# Nanobody design against the polyketide-8 synthase acyl carrier protein

A serine at the start of a helix marks this site: it lies in the conserved motif where acyl carrier proteins receive their phosphopantetheine arm. The target is the polyketide-8 synthase acyl carrier protein from Pseudonocardiaceae, possibly a single domain of it, and the binder is a nanobody (VHH). Every structure and outcome here comes from computation, and none from a laboratory measurement.

Target sequence: MNALVAERSDEIKQLVCRVLEVDAEQVSETDLFIDDLEADSMKMIELLAHLEIEFDVEIDEDELARLVNLRGVYEVLSAALDA

Starting nanobody: QVQLVESGGGLVQPGGSLRLSCAASGFPFKYYVMNWYRQVPGQGLEWVTSISRYGRADYADSVKGRFTVSRDNPKSTVSLQMNSLKPEDTGVYYCMAQPLFDPGLQHWGQGTQVTVSS

Modelled complex:
Amino acid sequence: MNALVAERSDEIKQLVCRVLEVDAEQVSETDLFIDDLEADSMKMIELLAHLEIEFDVEIDEDELARLVNLRGVYEVLSAALDA
Amino acid sequence: QVQLVESGGGLVQPGGSLRLSCAASGFPFKYYVMNWYRQVPGQGLEWVTSISRYGRADYADSVKGRFTVSRDNPKSTVSLQMNSLKPEDTGVYYCMAQPLFDPGLQHWGQGTQVTVSS
Repeated sequence: MNALVAERSDEIKQLVCRVLEVDAEQVSETDLFIDDLEADSMKMIELLAHLEIEFDVEIDEDELARLVNLRGVYEVLSAALDA
Repeated sequence: QVQLVESGGGLVQPGGSLRLSCAASGFPFKYYVMNWYRQVPGQGLEWVTSISRYGRADYADSVKGRFTVSRDNPKSTVSLQMNSLKPEDTGVYYCMAQPLFDPGLQHWGQGTQVTVSS
């Protein structure tokens, strides 16, 4: 995991939960955004946009398949920042 | 209201060129994969090309090296430059949009006719 992502991991979790309108205390790293937390495609697009703006990155199309839970967010951001 | 409107079709001789355009509205365009498909007379619908939100393009083998897809996210348009046209390229060309994260949701235009004939 990228050091910046690890340092800001709680901040990232709060951002994700705010966009998805879920309680951060009720969310695990492995809860699926769509199937478990009921995000639709528009919320997923909003999440992607917020992540790219906050971290000033462009997330590669090949990485979007991993953007399925909070752990995936950490991994995708780490890959984008390490590039 | 989601709309995709294709334009730029017409009649052209073999070896000629055309540039198709697709104007999009009613959805967050930069977060959609854009596609061109064609309906060839007597055949099914054929994928031609796709372009990602940041401009990475893939092409059907039958059009590689002759066709170039591009997009202009601020203007919500996607274009298809078609060079070295062959009679086999004759058909109705459709623009199709798919959102990220839900590829089964497809928006289709009504198509533009391309005819390649002597």

Numbering is sequential along each chain and follows no antibody scheme. The target's serine, S41, adjoins a hydrophobic patch of M44, I45, L48 and A49, with the acidic E52, E58, D60, E61 and D62 nearby. Initially, the binder's Y31 (CDR1) and F101 (CDR3) cover the patch, L100 touches target L64, and its CDR2 residues S52, R53, Y54 and R56 face the acids.

Mutations are always in the binder. Each variant is built on the incumbent, the best design so far, and compared with it.

## 1. Positions 31 and 54

With Y to S at position 31 and Y to R at position 54, predicted binding deteriorates sharply relative to the starting design. In that design, Y31 lies against target I45, L48 and A49, while Y54 hydrogen-bonds to target E52 and touches E58. The variant has no reliable placement on the target. Losing two aromatic rings is a plausible cause, but their shares cannot be separated.

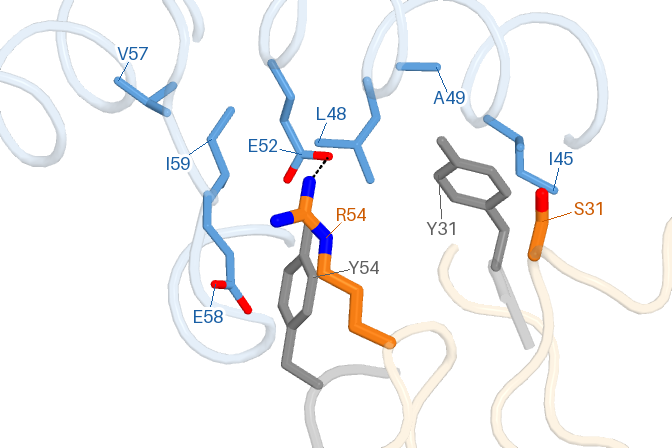
Y to S at position 31 and Y to R at position 54 near target I45, L48, A49, E52 and E58, with old side chains gray, new ones orange and target residues blue. Throughout, dashed lines are the polar contacts of just the one model drawn; only those that persist from model to model count as bonds in the text.

## 2. Position 99

Carrying P to E at position 99, the binder is predicted to outperform the incumbent by a wide margin. The CDR3 proline only grazes target M42 and I45. Glutamate hydrogen-bonds to target S41 and rests against I45, so its carboxylate and short hydrocarbon stem both appear to find suitable partners. This variant becomes the incumbent.

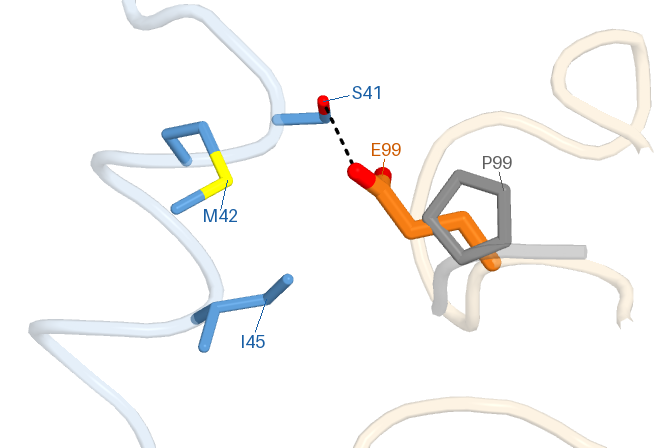
P to E at position 99 beside target S41, M42 and I45.

## 3. Positions 52 and 54

After S to L at position 52 and Y to R at position 54, modelled binding weakens. Leucine makes fuller contact with target E61 than serine does. Arginine forms salt bridges with target E58 and D60 but gives up the tyrosine's hydrogen bond and contact with E52. New charge pairs evidently do not guarantee a gain, though either mutation could be responsible. Neither is kept.

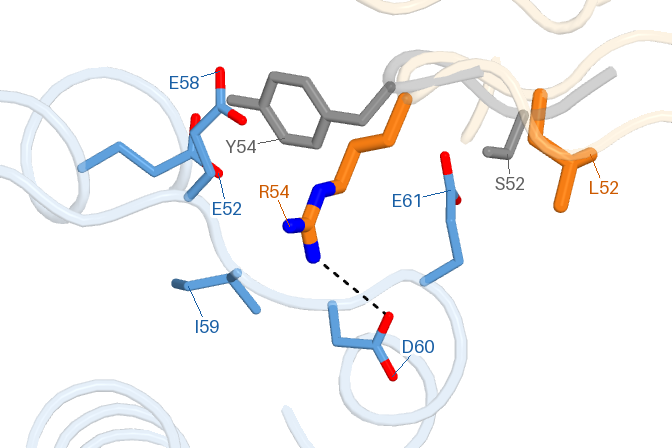
S to L at position 52 and Y to R at position 54 among target E52, E58, D60 and E61.

## 4. Positions 53 and 54

Between the incumbent and a variant with R to P at position 53 and Y to I at position 54, the predicted better binder is the incumbent, by far. Its R53 touches target L48, forms a salt bridge with E52 and hydrogen-bonds to the I59 backbone. Neither proline nor isoleucine has a side chain that can hydrogen-bond, and proline also constrains the loop, which may explain why no dependable complex emerges.

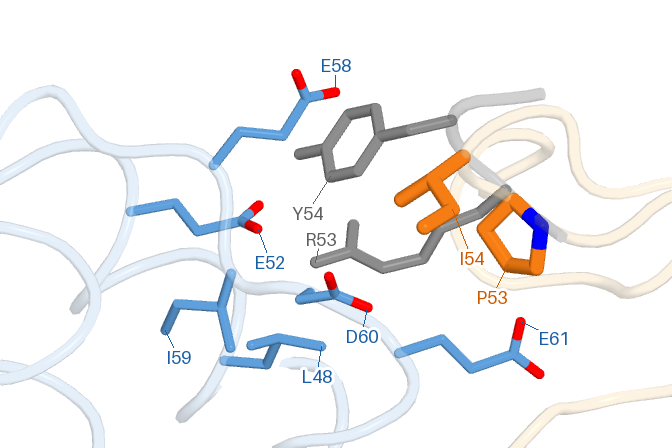
R to P at position 53 and Y to I at position 54 near target L48, E52, E58 and I59.

## 5. Position 54

With Y to K at position 54, predicted binding falls steeply. Lysine keeps the contact with target E58 but loses both the hydrogen bond and the close contact with E52, and forms no salt bridge. This single mutation suggests that the tyrosine's ring and hydroxyl are worth more here than a positive charge, despite the acidic surroundings.

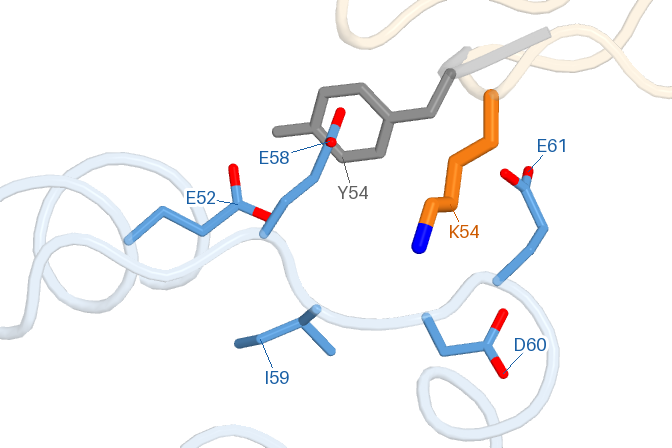
Y to K at position 54 near target E52, E58 and D60.

## 6. Positions 31 and 101

Given Y to A at position 31 and F to K at position 101, the binder is expected to underperform the incumbent badly. The incumbent's F101 touches target S41, M44, I45, L48 and L67, sharing I45 and L48 with Y31. The variant finds no trustworthy binding position, plausibly because it removes both rings from the hydrophobic patch and offers a charge in their place.

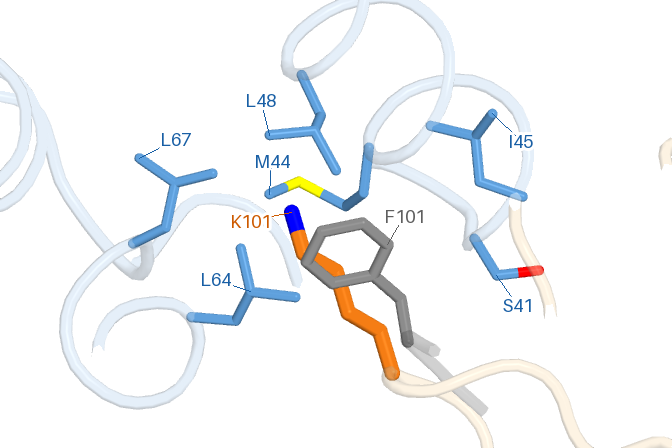
F to K at position 101, with the variant laid onto the earlier design's pose, near target S41, M44, I45, L48 and L67.

## 7. Positions 28 and 53

After P to K at position 28 and R to Q at position 53, modelled binding remains comparable. The CDR1 proline brushes target M42, whereas lysine has no lasting contact. Glutamine loses the arginine's contacts with target E52 and L48, but keeps the I59 backbone hydrogen bond, adds one to the E61 backbone, and touches D60 and E61.

Elsewhere, binder V33, S52 and Y54 gain contacts with target E61, D60 and I59 respectively, while Y31 loses target L48. Gains and losses may cancel, and the salt bridge looks dispensable in this setting. The incumbent stays.

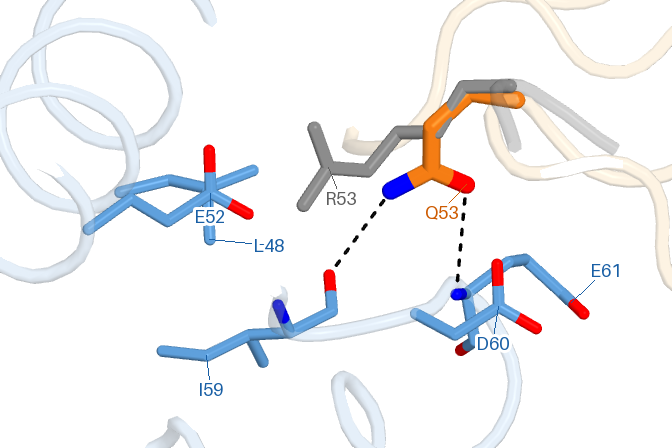
R to Q at position 53 among target L48, E52, I59, D60 and E61.

## 8. Positions 31 and 33

Of the incumbent and a variant with Y to F at position 31 and V to T at position 33, the predicted better binder is the variant. Phenylalanine covers the same target I45, L48 and A49 without a hydroxyl. Threonine, similar in size to valine, turns a glancing contact with target E61 into a closer one with a hydrogen bond.

Binder S52 also gains a hydrogen bond to target D60, and Y54 reaches target I59 and D60. Both mutations suit their surroundings, so neither can take sole credit. Both are carried forward.

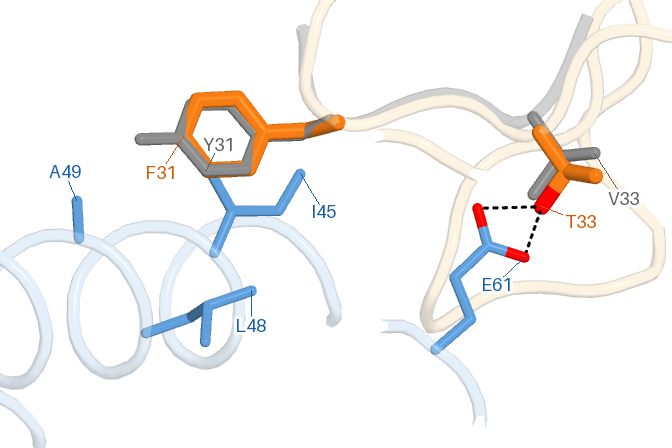
Y to F at position 31 and V to T at position 33 with target I45, L48, A49 and E61.

## 9. Position 105

With L to F at position 105, predicted binding deteriorates. Neither residue at this CDR3 position holds a contact with the target. However, binder T33 loses its close fit against target E61, S52 its hydrogen bond to D60, and R53 its backbone hydrogen bond to E61. The larger ring may disturb the loops indirectly, and leucine stays.

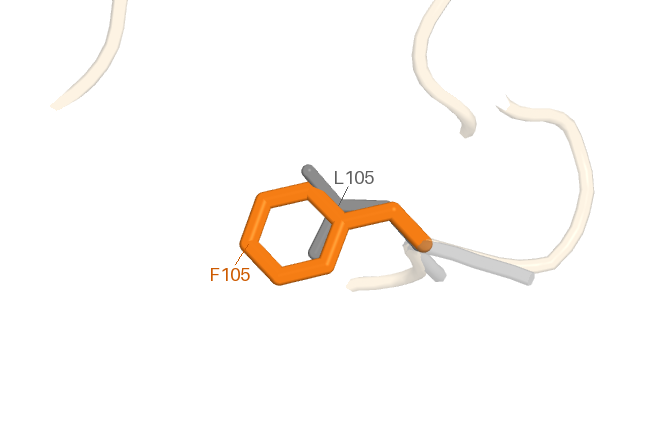
L to F at position 105, with no target residue close enough to draw.

## 10. Position 30

Carrying K to L at position 30, the binder is predicted to outperform the incumbent. Neither side chain at this CDR1 position engages the target consistently, and the only gain is a contact between binder R53 and target D60. The contacts do little to explain the result. The variant becomes the incumbent.

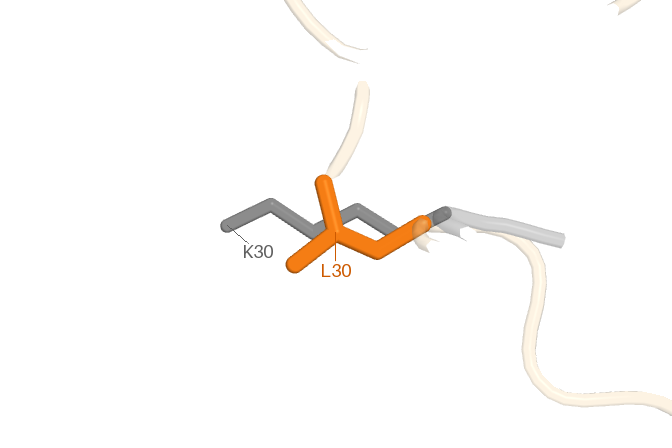
K to L at position 30, with no target residue near enough to show.

## 11. Positions 32 and 53

After Y to R at position 32 and R to K at position 53, modelled binding is much poorer, and the complex cannot be placed reliably. In the incumbent, Y32 only skims target E61, while R53 spans target L48, E52, I59, D60 and E61. Lysine keeps the charge but lacks arginine's broad hydrogen-bonding group. That may matter, or Y32 may support CDR1, and the pair cannot distinguish these explanations.

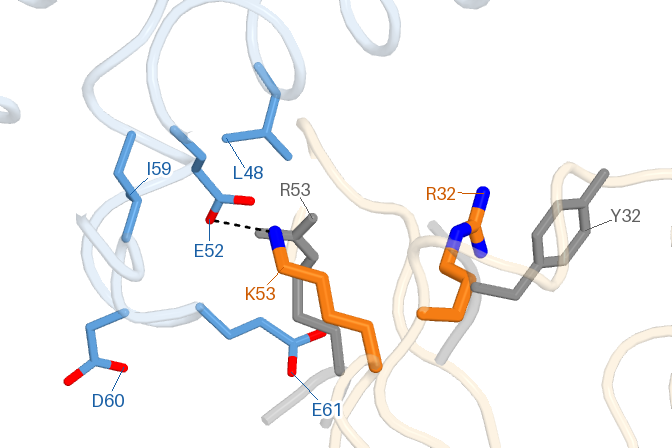
Y to R at position 32 and R to K at position 53 near target L48, E52, I59, D60 and E61.

## 12. Position 101

Between the incumbent and a variant with F to L at position 101, the incumbent is predicted to bind far better. Phenylalanine reaches target S41, M44, I45, L48 and L64, whereas leucine keeps only M44 and I45. Binder E99 also loses target S41 and I45, and R53 loses D60. Hydrophobicity alone seems insufficient without the ring's breadth.

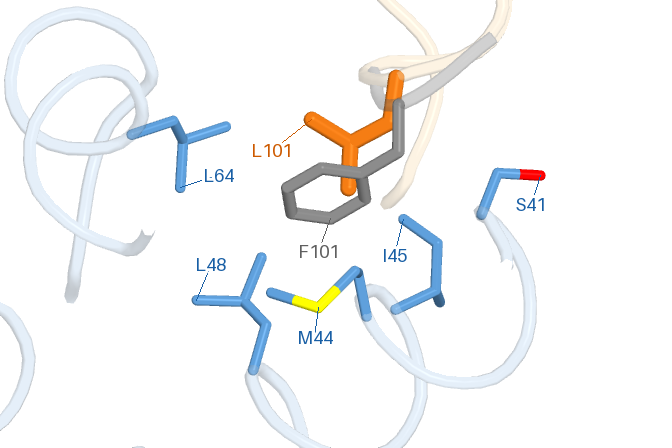
F to L at position 101 against target S41, M44, I45, L48 and L64.

## 13. Position 31

With F to L at position 31, predicted binding drops heavily. Leucine retains target I45 but misses L48 and A49. Binder R53 slips off target L48 and D60, and E99 loses its hydrogen bond to S41. Since both tyrosine and phenylalanine span this stretch of helix, a ring here probably helps seat the neighbouring loops too.

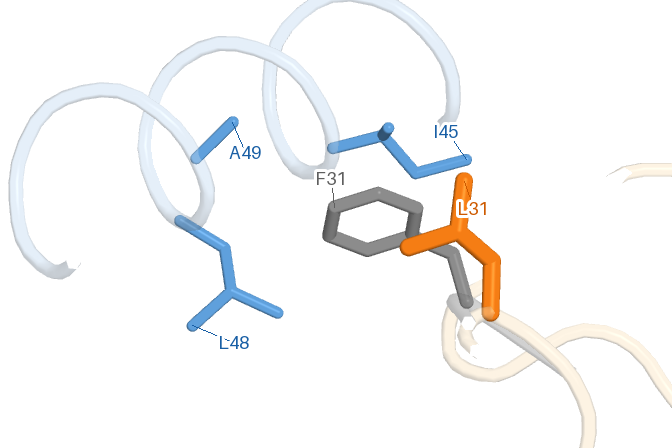
F to L at position 31 against target I45, L48 and A49.

## 14. Positions 53 and 102

Given R to L at position 53 and D to E at position 102, the binder is expected to fall far short of the incumbent. No credible complex results. Leucine cannot reproduce the arginine's salt bridge with target E52 or its hydrogen bond to the I59 backbone. Binder D102 is only marginally in contact with target S41, but lengthening it could still disturb CDR3, so the cause stays uncertain.

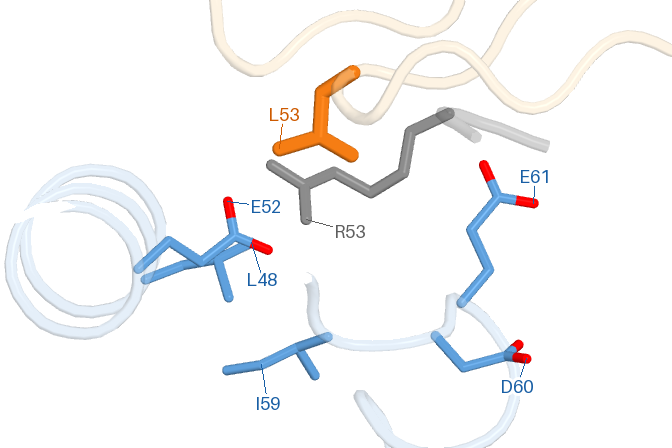
R to L at position 53 near target L48, E52, I59, D60 and E61.

## 15. Position 101

After V replaces phenylalanine, an F to V mutation at position 101, modelled binding deteriorates greatly. Valine touches target S41 and M44 but leaves I45, L48 and L64, and binder R53 loses target D60. As with leucine, a smaller aliphatic side chain appears unable to cover the patch.

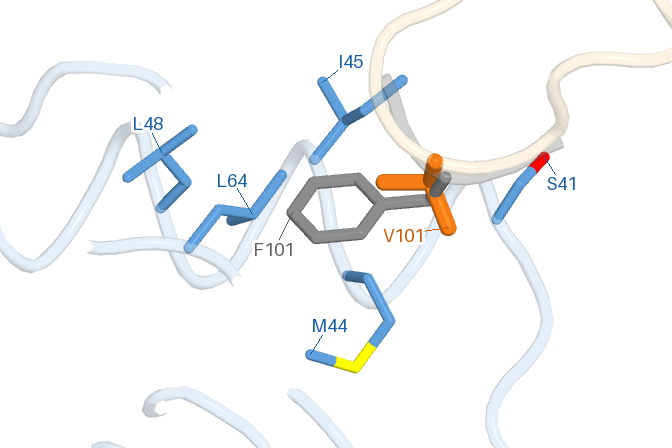
F to V at position 101 against target S41, M44, I45, L48 and L64.

## 16. Positions 32 and 102

Of the incumbent and a variant with Y to T at position 32 and D to L at position 102, the predicted better binder is the incumbent, by a wide margin. Threonine stays at the fringe of target E61, like tyrosine. Leucine moves against target S41, while binder E99 loses both S41 and I45. It may crowd out the glutamate, though the mutation at position 32 could also contribute.

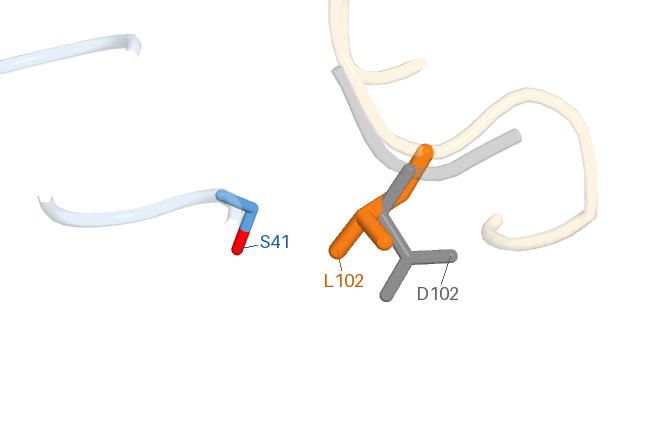
D to L at position 102 beside target S41.

## 17. Position 99

With E to P at position 99, predicted binding weakens. Restoring the original proline removes the hydrogen bond to target S41 and the contact with I45. Binder F101 also loses target L64, and R53 loses D60. The reversal supports the value of glutamate in this later background as well, and E99 stays.

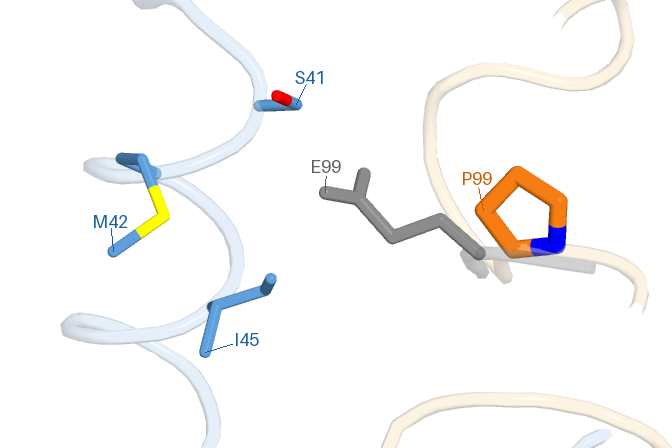
E to P at position 99 beside target S41, M42 and I45.

## 18. Position 52

Carrying S to G at position 52, the binder is predicted to perform like the incumbent. Glycine gives up the hydrogen bond to target D60 and only brushes E61. Binder T33 loses its close fit against target E61, and R53 and Y54 lose D60. These contacts apparently contribute little, or are offset in some unseen way. Serine is retained.

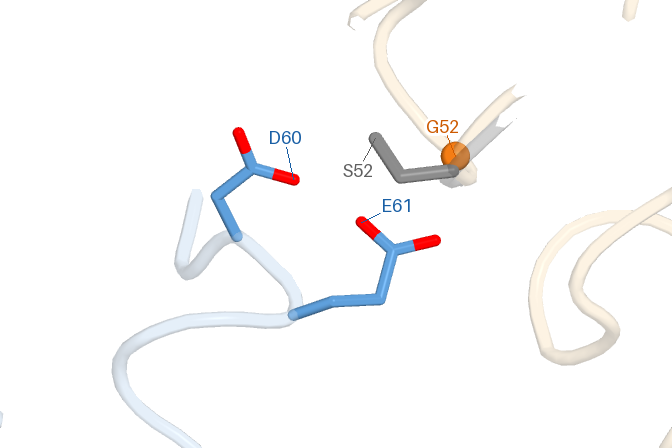
S to G at position 52 beside target D60 and E61.

## 19. Positions 54 and 101

After Y to I at position 54 and F to H at position 101, modelled binding is far weaker, with no dependable placement. Isoleucine lacks the hydroxyl that bonds to target E52, and histidine offers the hydrophobic patch a smaller, more polar ring. Both positions are sensitive to single mutations, so either could account for the loss.

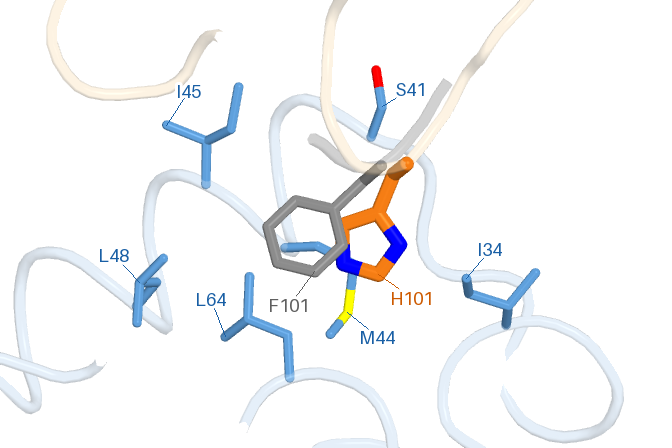
F to H at position 101, with the variant laid onto the earlier design's pose, near target S41, M44, I45, L48 and L64.

## The resulting design

The best design overall is variant 10, which combines K to L at position 30, Y to F at position 31, V to T at position 33 and P to E at position 99. It is predicted to bind far better than the starting nanobody, and its interface is modelled with confidence.

Final sequence: QVQLVESGGGLVQPGGSLRLSCAASGFPFLFYTMNWYRQVPGQGLEWVTSISRYGRADYADSVKGRFTVSRDNPKSTVSLQMNSLKPEDTGVYYCMAQELFDPGLQHWGQGTQVTVSS

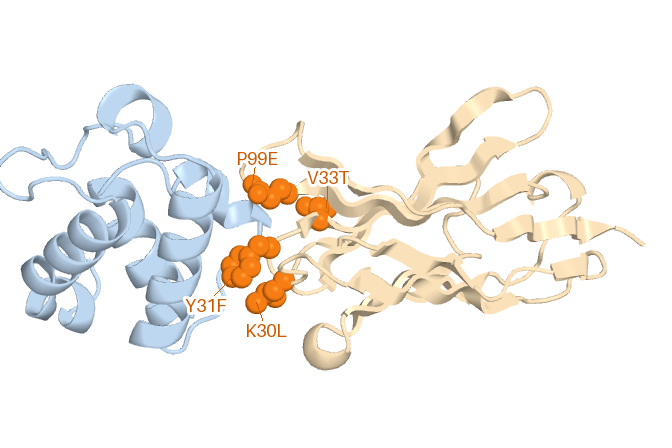
The whole final complex, with the target pale blue, the binder pale orange and side chains that differ from the start as orange spheres.

## What this target wants from a binder

The predictions favor two aromatic rings on the hydrophobic patch: binder F31 across target I45, L48 and A49, and F101 across S41, M44, I45, L48 and L64. Beside them, glutamate at binder position 99 supplies a hydrogen bond to target S41.

On the acidic side, they favor tyrosine at binder position 54, bonded to target E52, and a side chain at position 53 that can hydrogen-bond to the target's I59 backbone. Arginine does this, as does glutamine in one paired variant. Binder T33, which bonds to target E61, is favored together with F31, and L30 helps for unclear reasons. Position 52 tolerates glycine. Binder R56, paired with target D62, and L100, against E61 and L64, are untested.

The predictions argue against smaller aliphatic residues at binder positions 31 and 101, proline at 99, phenylalanine at 105, and trading Y54 for a positive charge simply because the target is acidic. Positions 32 and 102 also call for caution, since every variant altering them is predicted to bind far worse, although always alongside a second mutation.